# Side-chain changes in a minibinder against a bacterial four helix bundle protein

A single phenylalanine stands out in the largely polar binding site of this target, a four helix bundle protein from bacteria. Glutamines flank it, and farther along its helix lies a stretch rich in aspartate and glutamate.

Target sequence: MSKQSKPIRSFEDLRIYKLAREFSHKISELIRRLPEDEKYNLKEQMRRAKLSMTNNIAEGYGRYHYQENIQFCRQSRGSICELIDDFNECFDEGYIDEAYRDELKGDAYNLIKVLNSYIASIRRQKQKSSNDQ

Starting minibinder, 86 residues: MSPLKLVYKIDGILSSAEASTFAQIRQTAAEGARPDASREQKEDALRRKKVLFAQLGAVGDAKAALRVVRRAAKQLALLRERLGLQ

Here is the predicted structure of the unmutated complex.
Amino acid sequence: MSKQSKPIRSFEDLRIYKLAREFSHKISELIRRLPEDEKYNLKEQMRRAKLSMTNNIAEGYGRYHYQENIQFCRQSRGSICELIDDFNECFDEGYIDEAYRDELKGDAYNLIKVLNSYIASIRRQKQKSSNDQ
Amino acid sequence: MSPLKLVYKIDGILSSAEASTFAQIRQTAAEGARPDASREQKEDALRRKKVLFAQLGAVGDAKAALRVVRRAAKQLALLRERLGLQ
């Protein structure tokens, strides 16, 4: 009965969004550690990828059609894959050690796992709506 | 311009295309949601939105393919360094 606390009804309540925001902050920390000569290369690409990751989750949440939400989630997943490749590049260039790279990749794969579960839940909702026609 | 530098430039272009596609999806959705929009206008907005979502997917695919090109460009840069060709 008393579930009426301060209403927060937005994409910000999604577990996947909260985790993506936390991951985005870790990416920002990594970007600050990279050398200045990567400013227009790896740094810029990583900055765009991390923003695309969170923005796509937010854009998808507001969509009336389930398939549109799924497509935005697929874009977000692509951005996480870009970041994984960037972590490998950072290690190959010697900017980070293997332990740090593996930590970041672990976080990225966990995020993909949660995102895949979210996509599956949307698909189940879509299937249920079609069956209730 | 080195192949690696070109890869990052192409990535920037693809990211701009993604952002433009998002903006067009938002505008098209707003046009179809207007209370005074006719049935035909709403149907046209839905059709154009389908095309924009396909475009969004294609941009994502292109960015994924670009990661393969980056790896090759890196190998070429390393080879040139070893051969002193700069």

All structures and binding outcomes here come from computational prediction, not from measurement.

The binder meets the target with two helices. At the start, binder F22 on helix 1 and F53 on helix 2 rest against that phenylalanine, target F72, while lysines and arginines of helix 2 face the target's acidic stretch from E82 to E93. Each variant is made from, and compared with, the best design so far, called the parent sequence.

## K5H

Binder K5, early in helix 1, only grazes target N41. Replacing it with histidine brings a large predicted loss, and the parent sequence stays.

The variant cannot be placed reliably on the target, so it has no contacts to inspect. Lysine's faint contact does not explain the loss, though its positive charge may matter near so acidic a site.

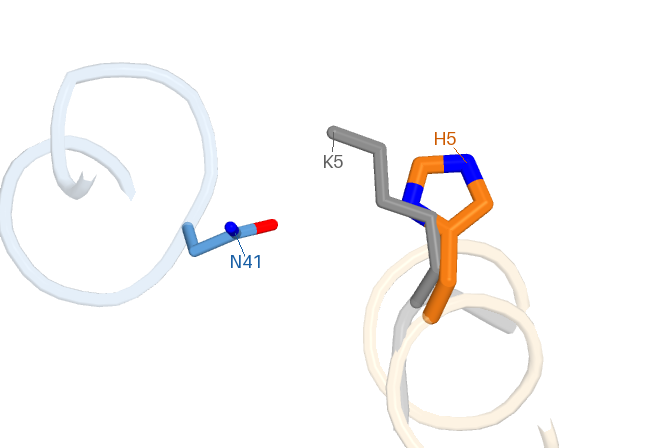
Binder change K5H beside target N41, with the old side chain in gray, the new one in orange and the target residue in blue. Here and below, any dashes link polar atoms that lie close in one sampled model; a bond that most other predictions lack is treated as absent in the text.

## A29E, F53N and R67A

Binder A29 in helix 1 brushes target R63. In helix 2, F53 lies against target E68, Q71 and F72, and R67 against target C81, E82 and D85. With A29E, F53N and R67A together, the variant scores below the parent sequence and is set aside.

Its docking is uncertain. Losing an aromatic ring by target F72 or a positive charge by the acidic stretch could each be costly, but no single change can be blamed.

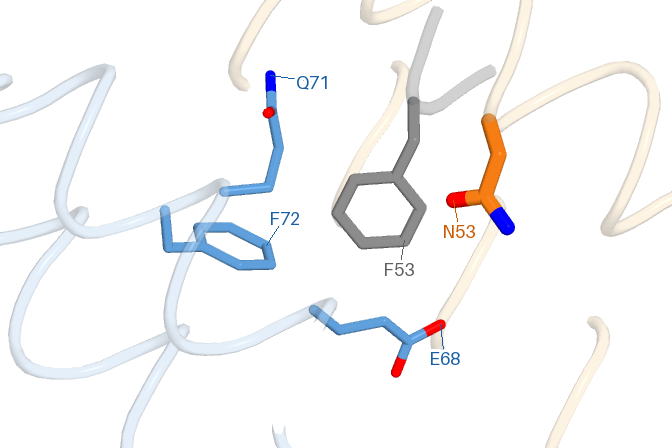
Binder change F53N with target E68, Q71 and F72.

## G57S

Serine replaces binder G57, a helix 2 residue in marginal contact with target Q71 and Q75. The change is expected to hurt and is not kept.

No dependable arrangement of the complex emerges. One possibility is that the helices approach too closely here for even a small side chain.

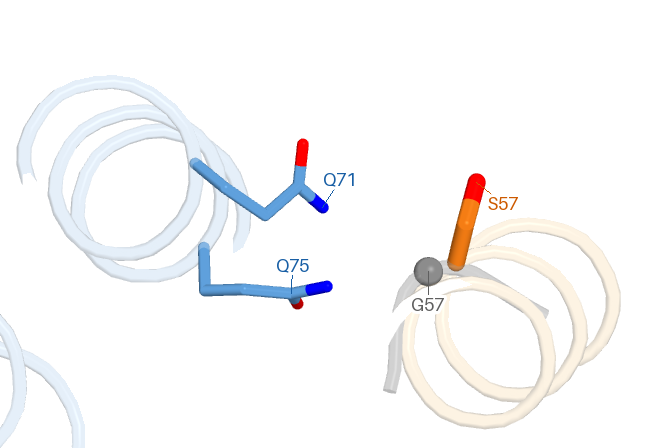
Binder change G57S with target Q71 and Q75.

## A77K

Binder A77, late in helix 2, has no consistent contact with the target. Lysine here gives a predicted gain, and A77K enters the parent sequence.

K77 finds no stable partner in this variant either, so direct contacts do not account for the gain. Longer-range attraction to the target's acidic stretch is a plausible cause.

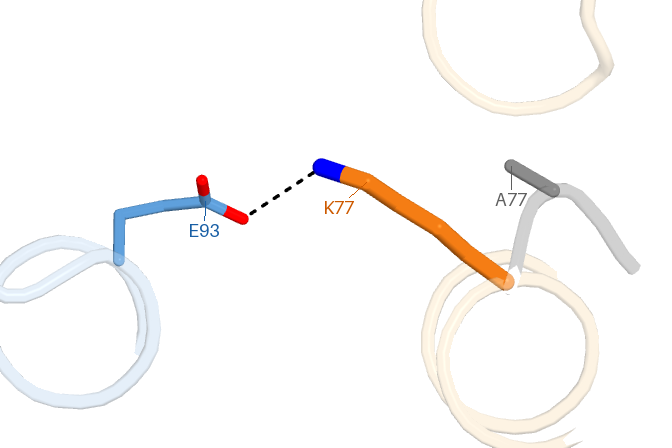
Binder change A77K with target E93.

## R70H

In helix 2, binder R70 forms salt bridges with target D85 and D86. The histidine variant scores far below the parent sequence and is dropped.

Where it would sit is unresolved. Histidine is shorter than arginine and mostly uncharged at neutral pH, so it probably cannot maintain the pairing with these aspartates.

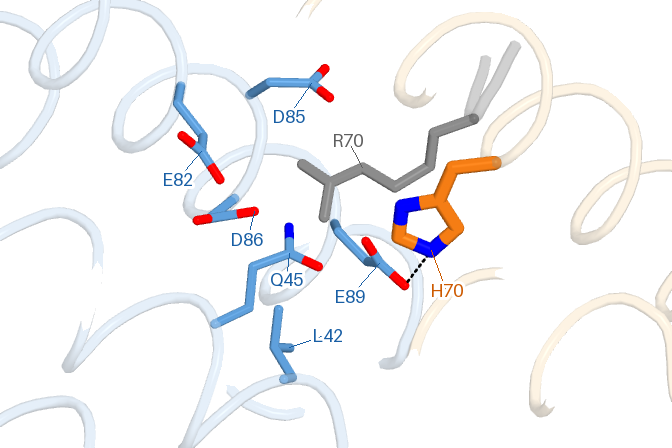
Binder change R70H with target residues including E82, D85, D86 and E89.

## R26L

Binder R26 in helix 1 makes a salt bridge with target E59. Changing it to leucine is expected to hurt badly, so arginine remains.

The prediction settles on no trustworthy complex. Leucine would presumably leave the target's glutamate facing a hydrocarbon side chain with no charge to balance it.

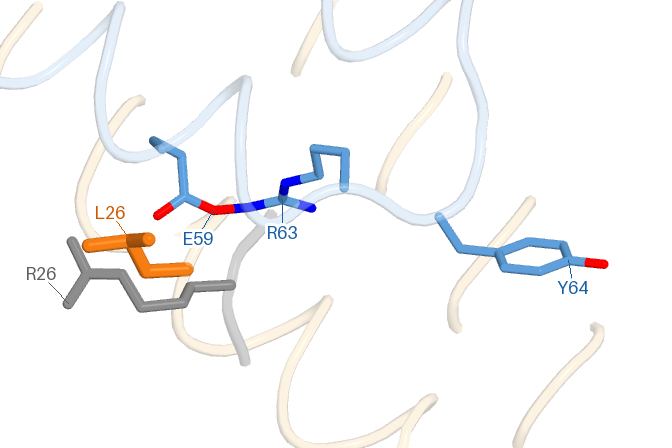
Binder change R26L with target E59, R63 and Y64.

## R70N

Asparagine now takes the place of binder R70, the partner of target D85 and D86. The predicted loss is large, and the parent sequence is unchanged.

This variant also lacks a reliable placement. Asparagine and histidine can both form hydrogen bonds, which suggests that polarity alone is insufficient and that the position needs arginine's charge, reach or both.

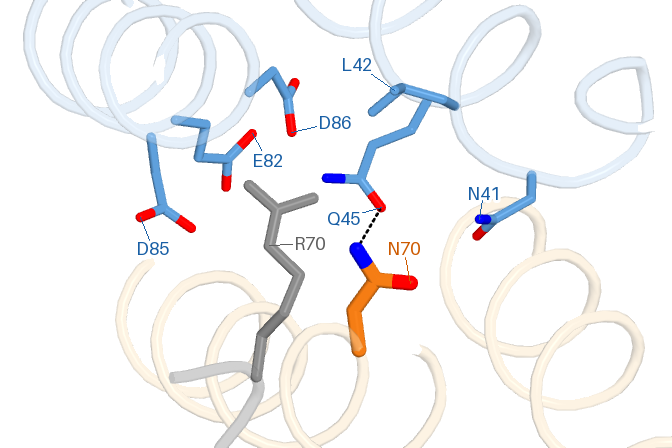
Binder change R70N with target residues including Q45, E82, D85 and D86.

## A29M

Binder A29 has no persistent target contact in the current parent sequence. With methionine at this helix 1 position, the variant scores below the parent, and alanine stays.

M29 does lie against target R63, so an added contact is not necessarily a benefit. Confining a flexible side chain beside a charged loop residue may cost more than it returns.

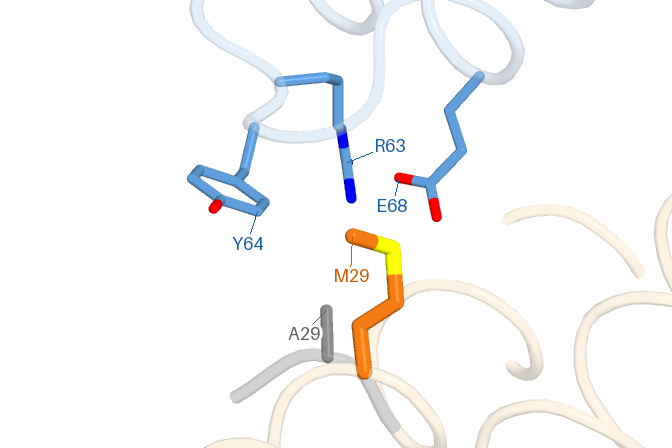
Binder change A29M with target R63, Y64 and E68.

## Y8L

Binder Y8 in helix 1 nestles against target N41 and L42. Leucine in its place produces a large predicted loss and is not carried forward.

The binder's position becomes uncertain. Leucine is hydrophobic, but it lacks the flat ring and hydroxyl that may suit this partly polar patch.

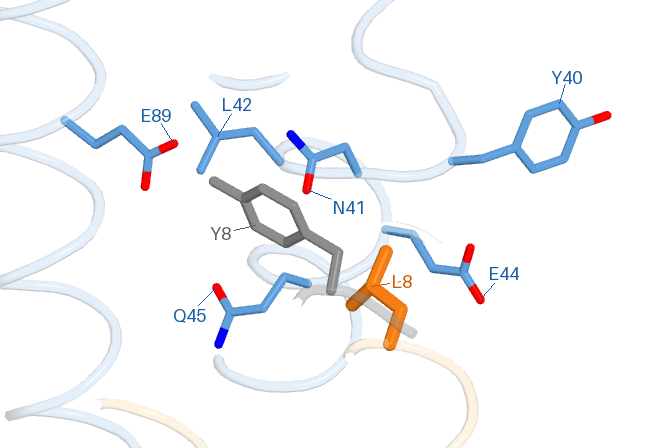
Binder change Y8L with target residues including N41, L42, Q45 and E89.

## E81R

Near the end of helix 2, binder E81 makes no lasting contact with the target. Reversing its charge with arginine is expected to help, and E81R joins A77K in the parent sequence.

R81 forms a salt bridge with target E93. Elsewhere, binder R67 gains a hydrogen bond to the backbone of target G78, binder R70 settles against target D86 while losing its salt bridge to D85, and binder Y8 loses contact with target L42. The gain may reflect the new pairing, the removal of a negative charge near an acidic surface, or both.

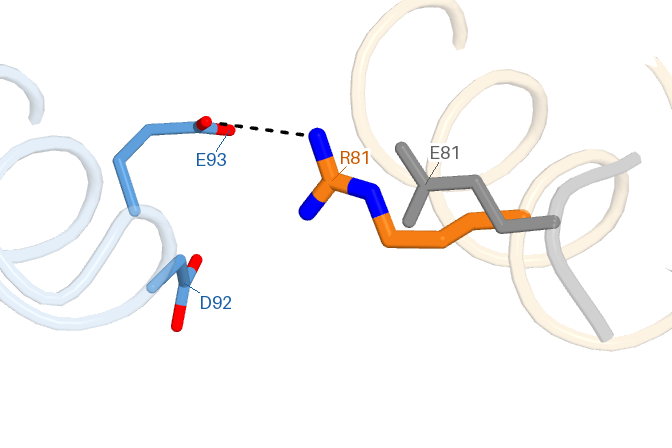
Binder change E81R with target D92 and E93.

## E18D

Binder E18, midway along helix 1, forms hydrogen bonds with target S52 and Q75. Shortened to aspartate, it yields a variant that scores far below the parent sequence, so glutamate is retained.

No clear binding arrangement is predicted. Because the charge is preserved, the likely issue is geometry: a side chain one carbon shorter may not reach those partners.

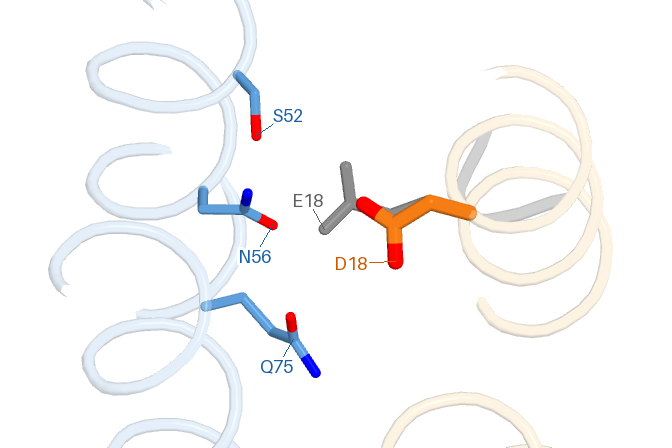
Binder change E18D with target S52, N56 and Q75.

## Y8R

Binder Y8, now resting against target N41 and Q45, becomes arginine. A large predicted loss follows, and tyrosine stays.

The complex is too uncertain to interpret. With both leucine and arginine faring poorly, the position seems to call for tyrosine's shape or hydroxyl more than for general hydrophobicity or positive charge.

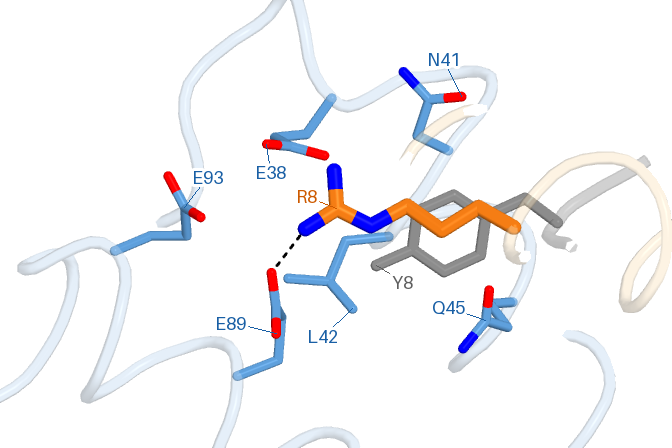
Binder change Y8R with target residues including N41, L42, Q45 and E89.

## R26L in the presence of E81R

Leucine again replaces binder R26, which lies along target E59 and forms a salt bridge with it. The variant scores far below the parent sequence and is discarded.

Once more there is no credible docking. The extra positive charge at binder position 81 apparently cannot substitute for this local pairing.

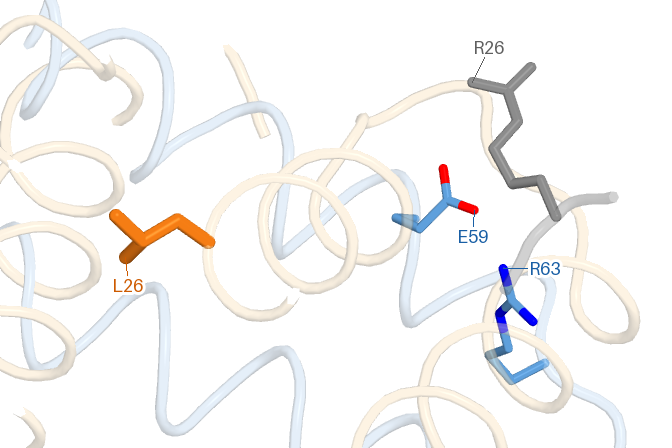
Binder change R26L, laid onto the parent's pose, with target E59 and R63.

## L4R, L46E and K74R

Binder L4 in helix 1 only skims target E89, and L46 in helix 2 has no regular partner. Binder K74, also in helix 2, lies against target E89 and D92 and forms salt bridges with E89 and E93. Together, L4R, L46E and K74R bring a predicted gain, and all enter the parent sequence.

R4 forms salt bridges with target E38 and E89. E46 hydrogen-bonds to target H65, although it sits near the like charge of E68. R74 lies against target N88 and D92 and pairs with the latter's charge, while approaching the positive target R101.

Binder Y8 also regains target L42 and hydrogen-bonds to E89, and binder R70 adds a salt bridge to that glutamate. Binder L56 loses its backbone hydrogen bond to target Q75. The new polar network probably outweighs the repulsions, but the credit cannot be divided among the changes.

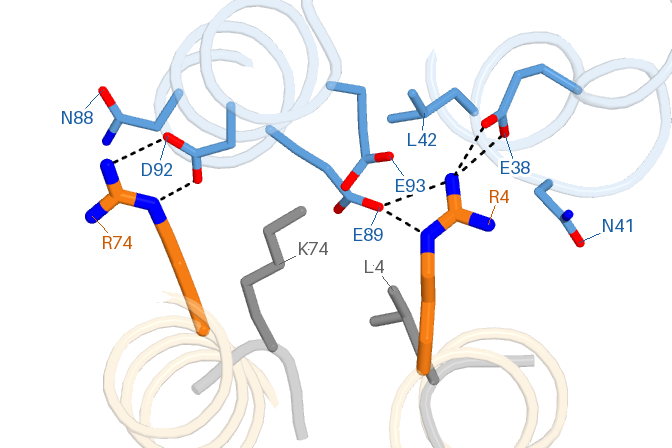
Binder changes K74R and L4R with target residues including E38, N88, E89 and D92.

## F22I

Binder F22 in helix 1 presses against target E59 and F72. The isoleucine variant scores above the parent sequence and replaces it.

I22 touches the same residues, so the identity of its partners does not explain the gain. A smaller, branched side chain may fit more comfortably beside the target's ring.

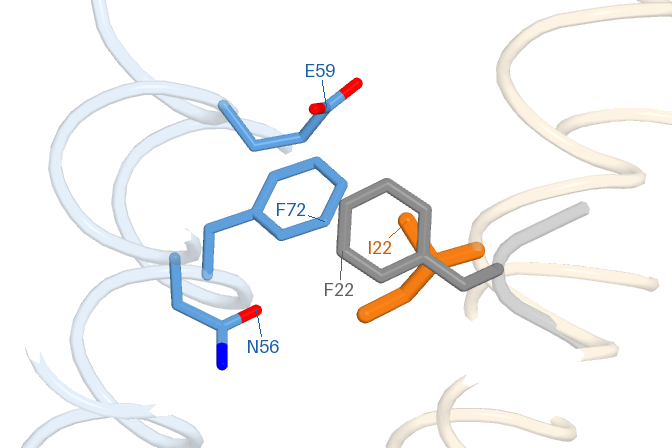
Binder change F22I with target N56, E59 and F72.

## R81N

In this parent sequence, binder R81 makes only glancing contact with target D92. With asparagine there, the variant scores about level with the parent, which is kept.

N81 holds no steady contact. Arginine appears dispensable in this setting, hinting that the earlier benefit of E81R comes partly from removing the glutamate.

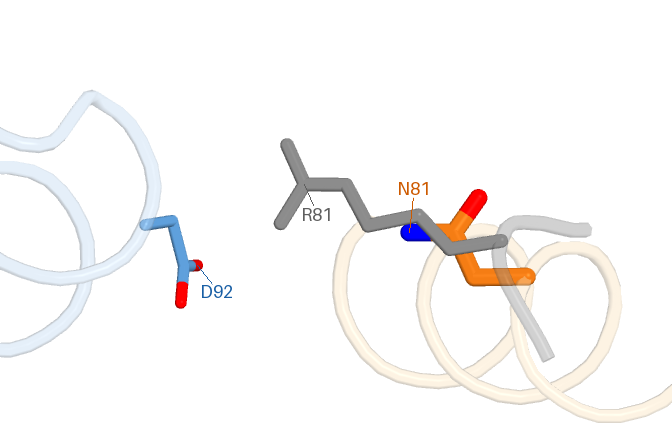
Binder change R81N with target D92.

## The final design and what the target wants

The best design carries L4R, F22I, L46E, K74R, A77K and E81R. It scores far above the start, and its interface is predicted with confidence.

Final sequence: MSPRKLVYKIDGILSSAEASTIAQIRQTAAEGARPDASREQKEDAERRKKVLFAQLGAVGDAKAALRVVRRAARQLKLLRRRLGLQ

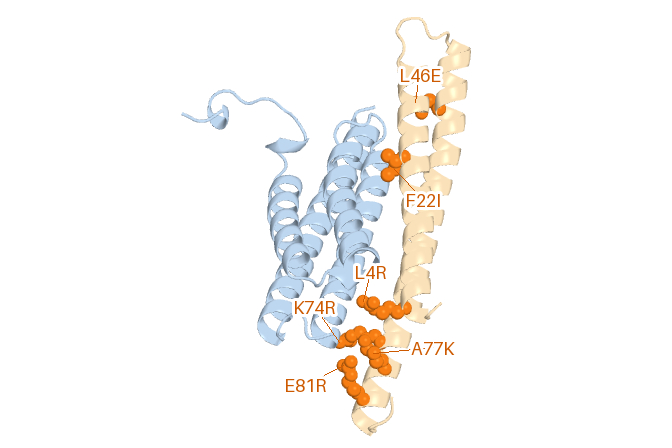
The whole final complex, with the target in pale blue, the binder in pale orange and side chains that differ from the start as orange spheres.

The predictions favor long, positive side chains along the target's acidic stretch. In the final design, salt bridges link binder K63 to target E82, binder R71 to target D85, binder R70 to target D86 and E89, and binder R74 to target D92. Binder K77 now pairs with target E93, and binder R4 with target E38 and E89.

Around target F72, the favored surface is hydrophobic, built from binder I22, I25, F53 and L56, with isoleucine preferred over phenylalanine at 22. Helix 1 also has specific predicted needs: tyrosine at 8 against target N41, L42, Q45 and E89, glutamate at 18 reaching target S52 and Q75, and arginine at 26 paired with target E59.

The predictions disfavor short, neutral replacements for binder R26 or R70, a shorter acid at 18, leucine or arginine at 8, and glutamate at 81. Faint contact does not make a position free to change, either: they favor lysine over histidine at binder position 5, alanine over methionine at 29, and glycine over serine at 57.